# Side-chain substitutions in a minibinder against an FMN-binding regulator

A surface that mixes charged and nonpolar groups poses an awkward chemical problem: a binder must cover the hydrocarbon without stripping water from polar atoms that it cannot pair. The site considered here, on the FMN-binding negative transcriptional regulator from Paenibacillaceae, is such a surface, with carboxylates, lysines and exposed backbone lying among aliphatic side chains and a tryptophan.

Target sequence: MYVPKAYQMKDWEMILEFIEQNSFGILISNSNTLTATHLPFLVKTNGNEIYLYSHMAKANPQWKELSGEALIIFNGPQSYITPTWYAEKEVPTWDYVTAHLYGEFQLVPDTDEILDILNRTINNYEAESSNAWKMNEVSEEYINQLLKRIVGFRIRVTHWEAAWKLHQDYSLETKNNVIRALELRGDDNSKQLAELMKKVNGINSASI

Starting minibinder, 74 residues: SILRRIKRNLDYKAYFKGYSPSDFFIEVLRRKLSELSPSEVEEAKRIIREALEKYRGTGGFTEKDIEFLEDWAR

Modelled complex:
Amino acid sequence: MYVPKAYQMKDWEMILEFIEQNSFGILISNSNTLTATHLPFLVKTNGNEIYLYSHMAKANPQWKELSGEALIIFNGPQSYITPTWYAEKEVPTWDYVTAHLYGEFQLVPDTDEILDILNRTINNYEAESSNAWKMNEVSEEYINQLLKRIVGFRIRVTHWEAAWKLHQDYSLETKNNVIRALELRGDDNSKQLAELMKKVNGINSASI
Amino acid sequence: SILRRIKRNLDYKAYFKGYSPSDFFIEVLRRKLSELSPSEVEEAKRIIREALEKYRGTGGFTEKDIEFLEDWAR
């Protein structure tokens, strides 16, 4: 990924938080055929090691053909930015946040670990429900049949690159103009970009 | 129970017809078998013998898998 210096994000803690908030990634492989699959991922860290855990359908041939490096793409908020918001004359651009994680594909043969991955994924997405769905709401026989149709896997992360393109190289006046315009636009992408712009550019989001 | 989790892993491994590495499968199963109480060992042997009978000819277990399972269930 080409990332100009002004937009390079190298703080792993910020990247980890981003991945956890934007955990539906794209698994890309190019062993025999260029293939992409959209999947939710769980990040596990163990000392210096970083793993991305997921599962896919057994019928998906991608897991049989993976024999080397995989790429996982996590995308966050993105928006067109009109130069009509700027203090100076400029061309249009896109602001965006993304992370590319590269690693080694490994099968997860332990069904206890696969079920733990599934349960953690469910818990993350059910976290705000007062009547959260739980795996014990289905029979053990149903779970056993499900397991026969899926493949559990992990990616041992070997390196990563991230791009936070958030107007870092613009004047403070233009940064404030863009932030305000995104807040007024009010959709989820615009709100998330405005918050990330304040954070990355050191603009005070607390005022009381 | 641990016995149910052992059976589940045996079935899972057999279903993929050797796509999972034998050394890793054996390591996982050995850990689970080490958690058994003395009263659970005979039931675990029965579970393993049934899996061998069900899957031996299907390509689900490698020869290395079968050797490990037979040795443990003796």
């Amino acid at each position: 990924m080409y990332v100009p210096k002004a937009y390079q994000m190298k703080d792993w803690e910020m990247i980890l938080e981003f991945i956890e908030q934007n955990s539906f990634g794209i698994l890309i492989s190019n062993s025999n055929t260029l293939t992409a699959t959209h999947l939710p991922f769980l990040v596990k860290t163990n000392g210096n090691e970083i793993y991305l855990y997921s599962h896919m359908a057994k019928a998906n041939p991608q897991w049989k053909e993976l024999s080397g490096e995989a790429l996982i793409i996590f995308n966050g908020p993105q928006s067109y930015i009109t130069p009509t918001w700027y203090a100076e004359k400029e061309v249009p651009t896109w602001d965006y946040v993304t992370a590319h994680l590269y690693g080694e594909f490994q099968l997860v043969p332990d069904t206890d670990e696969i079920l733990d991955i599934l349960n953690r994924t469910i818990n993350n997405y059910e976290a705000e429900s007062s009547n959260a769905w739980k795996m014990n709401e289905v029979s053990e026989e149903y779970i056993n049949q499900l397991l026969k149709r899926i493949v559990g896997f992990r990616i041992r992360v070997t390196h990563w690159e991230a791009a936070w393109k958030l107007h870092q190289d613009y004047s403070l006046e233009t940064k404030n103009n863009v932030i305000r315009a995104l807040e007024l636009r009010g959709d989820d992408n615009s709100k998330q970009l405005a918050e990330l712009m304040k954070k990355v550019n050191g603009i005070n989001s607390a005022s009381i | 129970s641990i016995l149910r989790r052992i059976k589940r892993n045996l079935d899972y491994k057999a279903y993929f017809k050797g796509y999972s590495p034998s050394d890793f499968f054996i390591e996982v199963l050995r850990r689970k078998l080490s958690e058994l109480s003395p009263s659970e060992v005979e039931e675990a042997k029965r579970i393993i013998r049934e899996a061998l009978e069900k899957y031996r000819g299907t390509g689900g277990f490698t020869e290395k898998d079968i050797e490990f399972l037979e040795d443990w269930a003796r």

The structures and effects on binding described here come from a structure prediction model, so they are presumably sensible estimates, but none has been measured. Each variant is made from, and compared with, the working design, meaning the best sequence up to that point. Mutations always refer to the binder.

## F16L

Replacing Phe16 in the first helix with leucine gives a much higher predicted affinity. The phenylalanine lies against the target's Trp63 and Val151, whereas leucine touches only Trp63. Elsewhere in the binder, Tyr15 gains contact with target Leu147, while Arg8 and Tyr12 lose hydrogen bonds to target Asn144 and the Ile150 backbone, respectively. A smaller side chain may let the helix settle more comfortably, although the contacts alone do not explain so large a gain. F16L is carried forward.

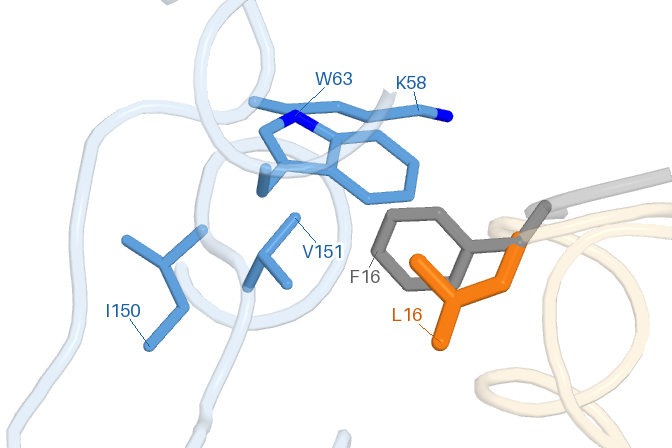
F16L, with the old side chain in gray, the new one in orange, and target residues Lys58, Trp63, Ile150 and Val151 in blue. Dashes in these pictures mark polar contacts in a single prediction; the description keeps to bonds found in a majority of the models.

## R8L

With R8L, also in the first helix, predicted affinity is higher. Leucine gives up the arginine's salt bridge to target Glu140, keeps its contacts with Thr111 and Leu147, and rests against Asn144, which now also forms a hydrogen bond with binder Tyr15. A compact hydrocarbon plausibly suits this partly nonpolar patch because it costs less to dehydrate than a charged group. The working design now contains F16L and R8L.

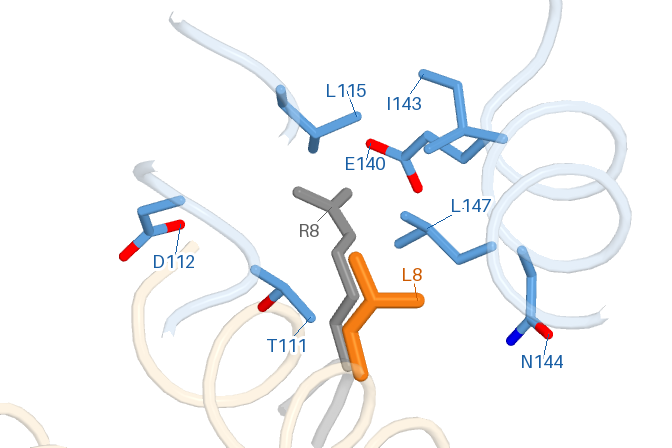
R8L among target residues including Thr111, Glu140, Asn144 and Leu147.

## F25V

Predicted affinity is much lower for F25V, in the second helix. Phe25 only grazes target Pro109, yet the valine variant cannot be placed on the target with confidence. So marginal a contact does not explain the loss; the ring may instead support the binder's own fold.

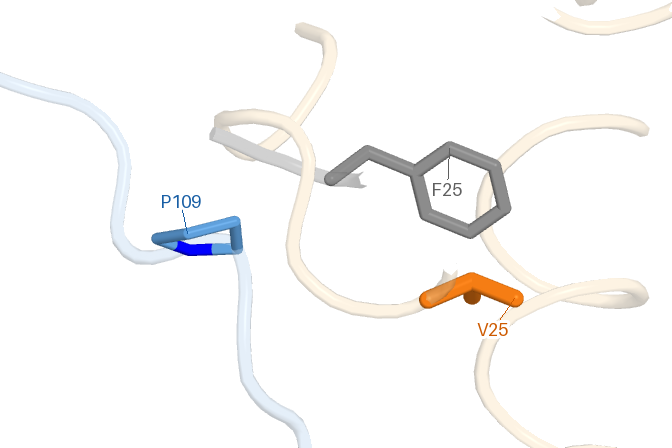
F25V near target Pro109, with the variant superimposed on the working design's pose.

## Y12V

The first-helix mutation Y12V lowers predicted affinity sharply. Tyr12 lies against the target's Thr111, Ile114 and Leu147 and forms a hydrogen bond to the backbone of Gly152. No reliable binding mode emerges with valine, which presumably lacks the reach to fill this space and has no hydroxyl to offer.

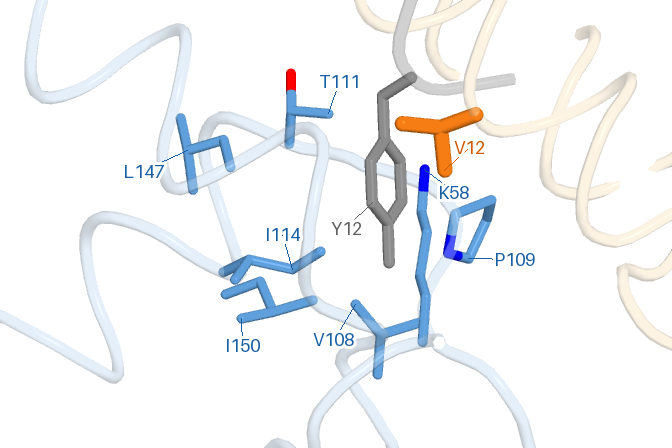
Y12V beside target Thr111, Ile114 and Leu147.

## R4S, N9S and K32Y

Together, R4S, N9S and K32Y give a far lower predicted affinity. In the first helix, Arg4 pairs with target Glu140, and Asn9 hydrogen-bonds to target Thr111 and the backbone at Pro109 and Thr111. From the second helix, Lys32 bridges to target Asp110 and Asp112. The variant's placement is uncertain, and although removing positive charge opposite these acids is a plausible cause, no single mutation can be blamed.

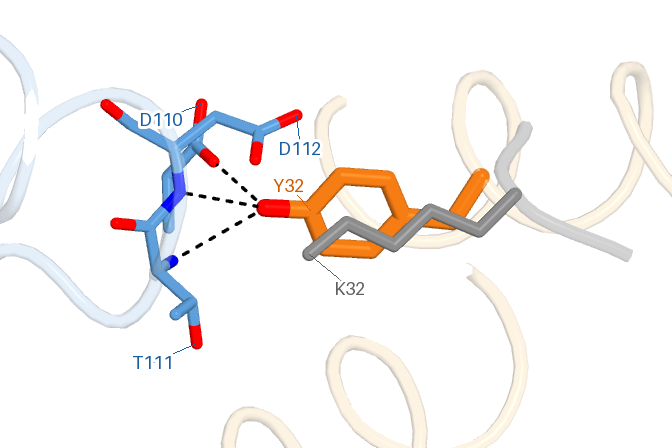
K32Y opposite target Asp110, Thr111 and Asp112.

## L8E

L8E leaves predicted affinity much lower. Leucine's contacts with the target's Thr111, Asn144 and Leu147 give way to a complex too uncertain to interpret. A carboxylate would probably be costly to bury here, and target Glu140 may repel it.

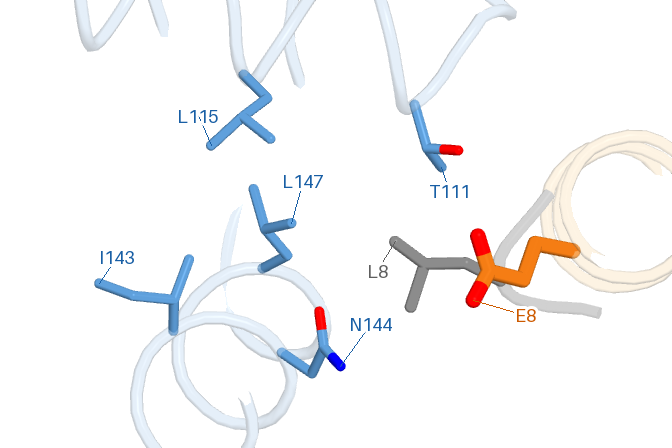
L8E with target Thr111, Leu115, Asn144 and Leu147.

## R5V

A large fall in predicted affinity follows R5V. Arg5, on the first helix, rests against target Asp112 and forms a salt bridge with it. The variant has no dependable orientation on the target, perhaps because valine cannot pair with the acid and is also less favorable in a helix.

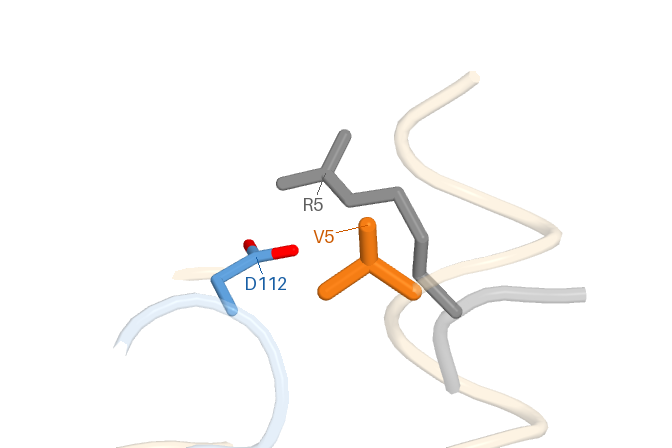
R5V next to target Asp112.

## R5H, N9K and Y19E

The variant combining R5H, N9K and Y19E has much lower predicted affinity. It alters the binder's salt-bridge partner for target Asp112, the asparagine that bonds to the target backbone, and the loop tyrosine that lies on target Trp63 and Lys64. Histidine is mostly neutral, lysine cannot accept hydrogen bonds as an amide does, and glutamate has no ring. Any of these could matter, and the modelled complex is too doubtful to distinguish them.

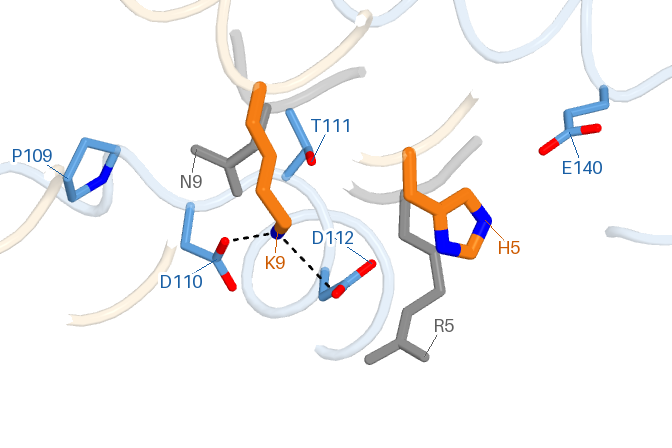
N9K and R5H facing target Pro109, Asp110, Thr111 and Asp112.

## Y12I

With Y12I, predicted affinity is far lower. No trustworthy arrangement replaces the tyrosine's contacts with target Thr111, Ile114, Leu147 and Gly152. Taken with the valine result, this suggests that nonpolar character is insufficient at position 12, and that the ring's length, its hydroxyl or both are needed.

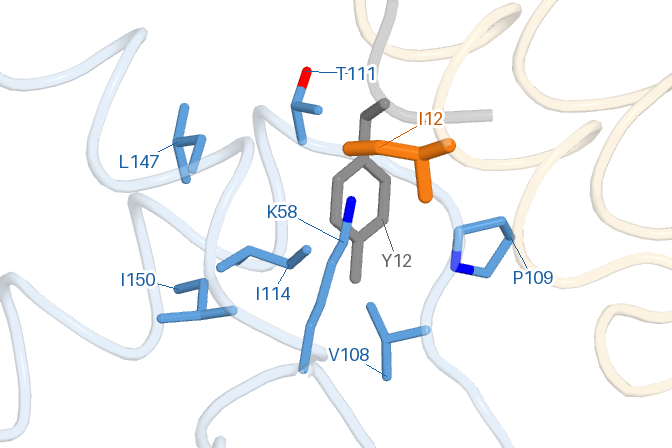
Y12I amid target Val108, Thr111, Ile114 and Leu147.

## L8Q

L8Q lowers predicted affinity. Glutamine still touches target Thr111 and Leu147 and makes a hydrogen bond to Asn144, where leucine simply packed. However, binder Tyr15 loses its own bond to Asn144, and both Tyr12 and Tyr15 lose contact with Leu147. The new hydrogen bond apparently does not repay the disturbed packing and the dehydration of an amide.

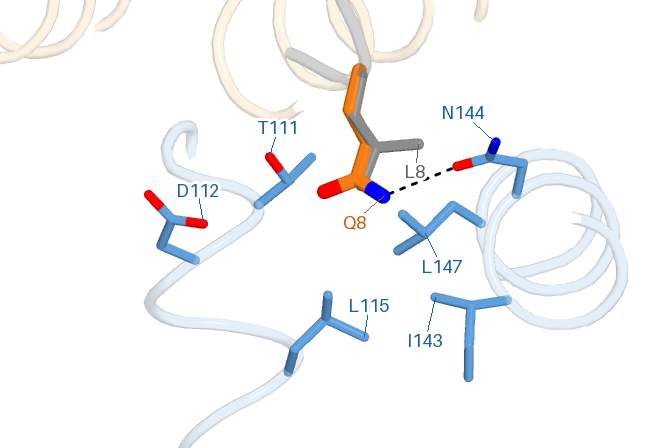
L8Q beside target Thr111, Asn144 and Leu147.

## R5Q, L8S and L16W

Predicted affinity drops steeply when R5Q, L8S and L16W are combined, and the binder's position becomes unclear. These first-helix mutations remove the charge facing target Asp112, shorten the side chain against Leu147, and put a bulky ring opposite Trp63. Crowding at position 16 would fit leucine's advantage over phenylalanine, but this variant does not isolate it.

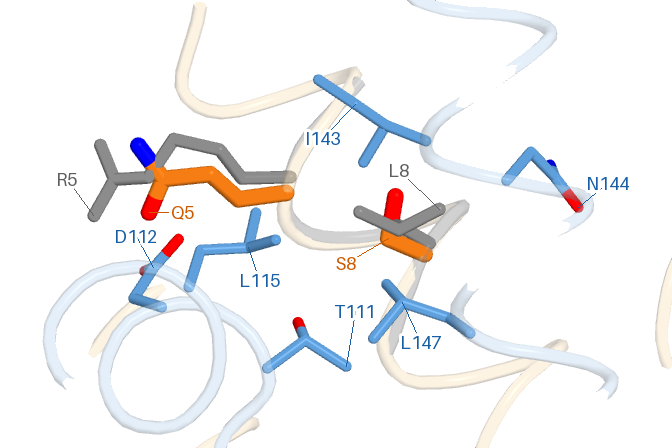
L8S and R5Q overlaid on the working design's pose, near target Thr111, Asp112 and Leu147.

## L16V, F24I and K32R

The set L16V, F24I and K32R gives much lower predicted affinity. In the working design, Leu16 meets target Trp63, Phe24 on the second helix meets Pro109, and Lys32 pairs with Asp110 and Asp112. Each replacement preserves nonpolar character or charge, yet no convincing complex results. Shape may therefore matter at one or more of these positions.

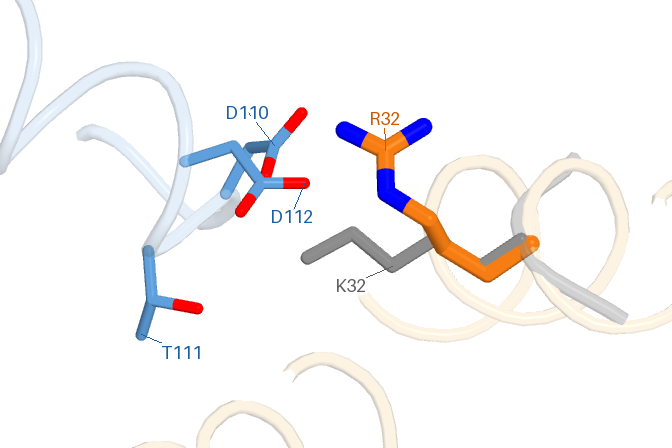
K32R superimposed on the working design's pose, with target Asp110, Thr111 and Asp112.

## R5N

For R5N, predicted affinity is much lower. Asparagine forms hydrogen bonds to target Thr111 and Asp112, but the salt bridge is gone, and target Pro109 loses both its backbone bond to binder Asn9 and its contact with binder Val28. Alongside R5V, this points to a need for a long, positively charged side chain.

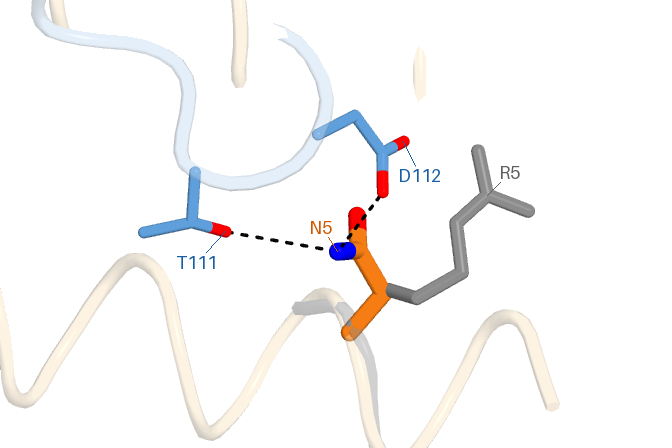
R5N beside target Thr111 and Asp112.

## L8R, Y15D and F24E

Combining L8R, Y15D and F24E gives a higher predicted affinity. The restored Arg8 keeps contact with target Thr111 and Leu147, pairs with Glu140 and hydrogen-bonds to Asn144. On the first helix, Asp15 exchanges the tyrosine's contacts with target Asn144, Leu147 and Lys148, and its backbone bond to Lys58, for packing and a salt bridge with Lys58. Glu24 touches target Pro109 as phenylalanine did, while binder Tyr12 loses contact with Leu147.

Since leucine earlier outperformed arginine, the gain may arise from the new acids, but their effects are not separated. All three mutations enter the working design.

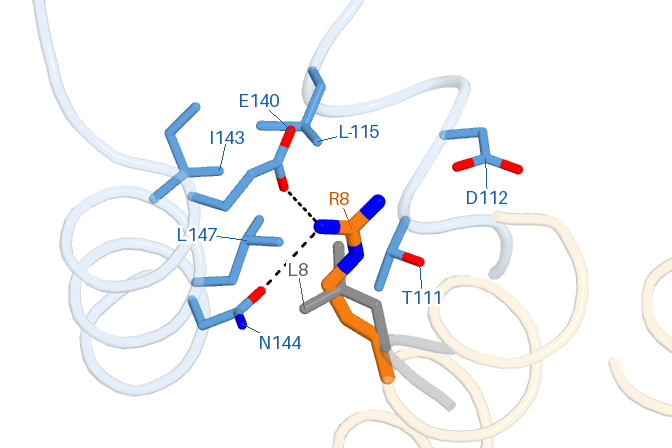
L8R among target Thr111, Glu140, Asn144 and Leu147.

## Y12D

Y12D makes predicted affinity far lower. Aspartate still touches target Thr111 and finds a salt bridge with Lys58, but no longer reaches Ile114 or the Gly152 backbone. The binder also loses Arg8's pairing with Glu140, Asn9's packing against Thr111 and Asp15's packing against Lys58. A new ion pair seems a poor substitute for the tyrosine's fit.

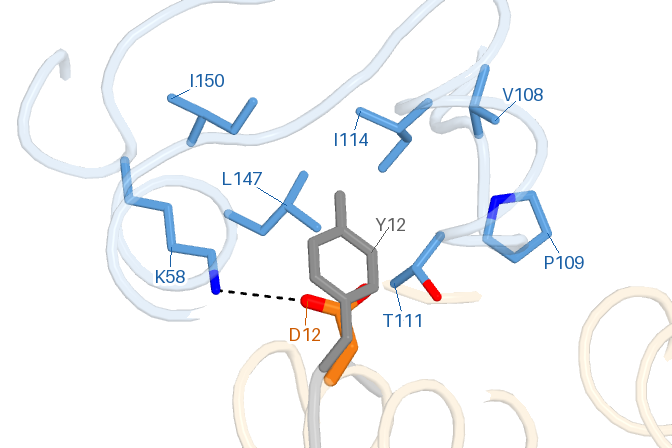
Y12D with target Lys58, Thr111 and Ile114.

## Y19E, V28F and K32Y

Much lower predicted affinity results from Y19E, V28F and K32Y together. In the loop, Glu19 retains target Trp63 but loses Lys64. In the second helix, Phe28 covers target Pro109 and Asp110 as valine did, and Tyr32 replaces the salt bridges to Asp110 and Asp112 with hydrogen bonds. Contacts also shift along the first helix, where Arg8 trades target Glu140 and Asn144 for a hydrogen bond to Thr111. Poorer charge pairing may contribute, though the mutations cannot be judged individually.

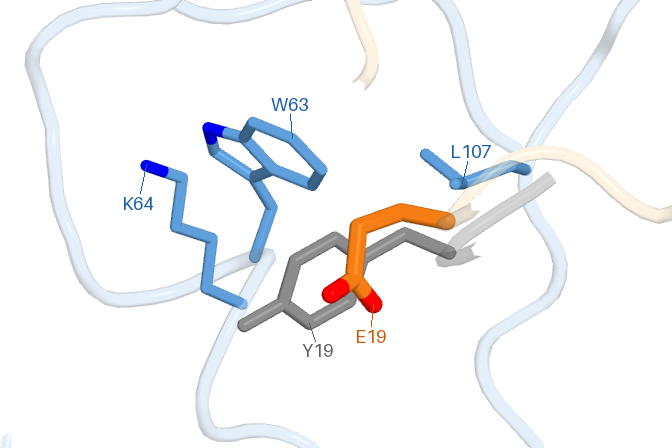
Y19E near target Trp63, Lys64 and Leu107.

## R8A

Predicted affinity is essentially unchanged by R8A. Alanine merely brushes target Thr111 and gives up Glu140, Asn144 and Leu147. Meanwhile, binder Tyr12 gains contact with target Pro109 and a hydrogen bond to the Val108 backbone, and binder Lys32 bonds to Thr111. These gains may compensate, or arginine's interactions may only just cover its dehydration cost. The working design keeps Arg8.

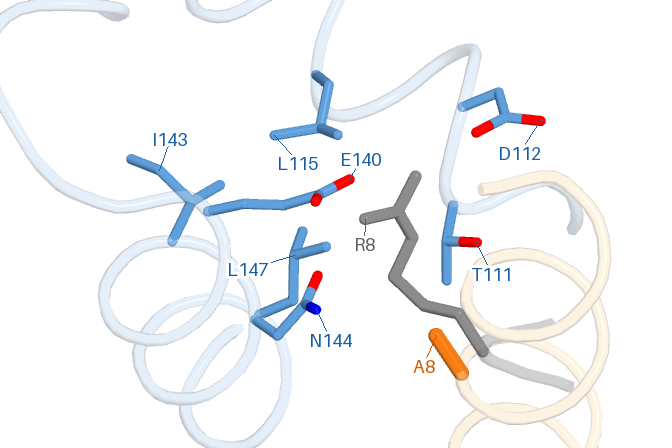
R8A opposite target Thr111, Glu140, Asn144 and Leu147.

## The final design: Y15D, L16 in place of Phe, and F24E

The best design overall is the variant produced by L8R, Y15D and F24E. It differs from the start by Y15D, F16L and F24E, has a much higher predicted affinity, and forms a confidently modelled interface.

Final sequence: SILRRIKRNLDYKADLKGYSPSDEFIEVLRRKLSELSPSEVEEAKRIIREALEKYRGTGGFTEKDIEFLEDWAR

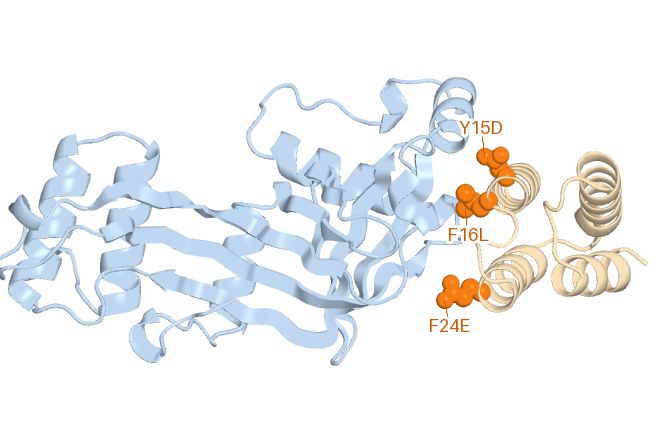
The final complex, with the target in pale blue, the binder in pale orange, and side chains that differ from the start as orange spheres.

## What the target wants from a binder

The predictions favor an interface carried mainly by the binder's first helix. The clearest preferences are for Tyr12, which reaches target Ile114 and the Gly152 backbone, for Arg5 opposite target Asp112, and for leucine over phenylalanine at position 16, beside target Trp63. Position 8 is more permissive: leucine outperforms arginine and glutamine in one background, and alanine matches arginine in another.

Support for the binder's other contacts comes only from combined mutations. It favors an amide at position 9 for the target backbone, positive charges at 4 and 32 for the target's acids, an aromatic ring at 19 for Trp63 and Lys64, and acids at 15 and 24, the former paired with Lys58.

The predictions argue against short replacements for Tyr12, neutral ones for Arg5, glutamate at position 8, and trimming Phe25 to valine, even though that ring hardly meets the target.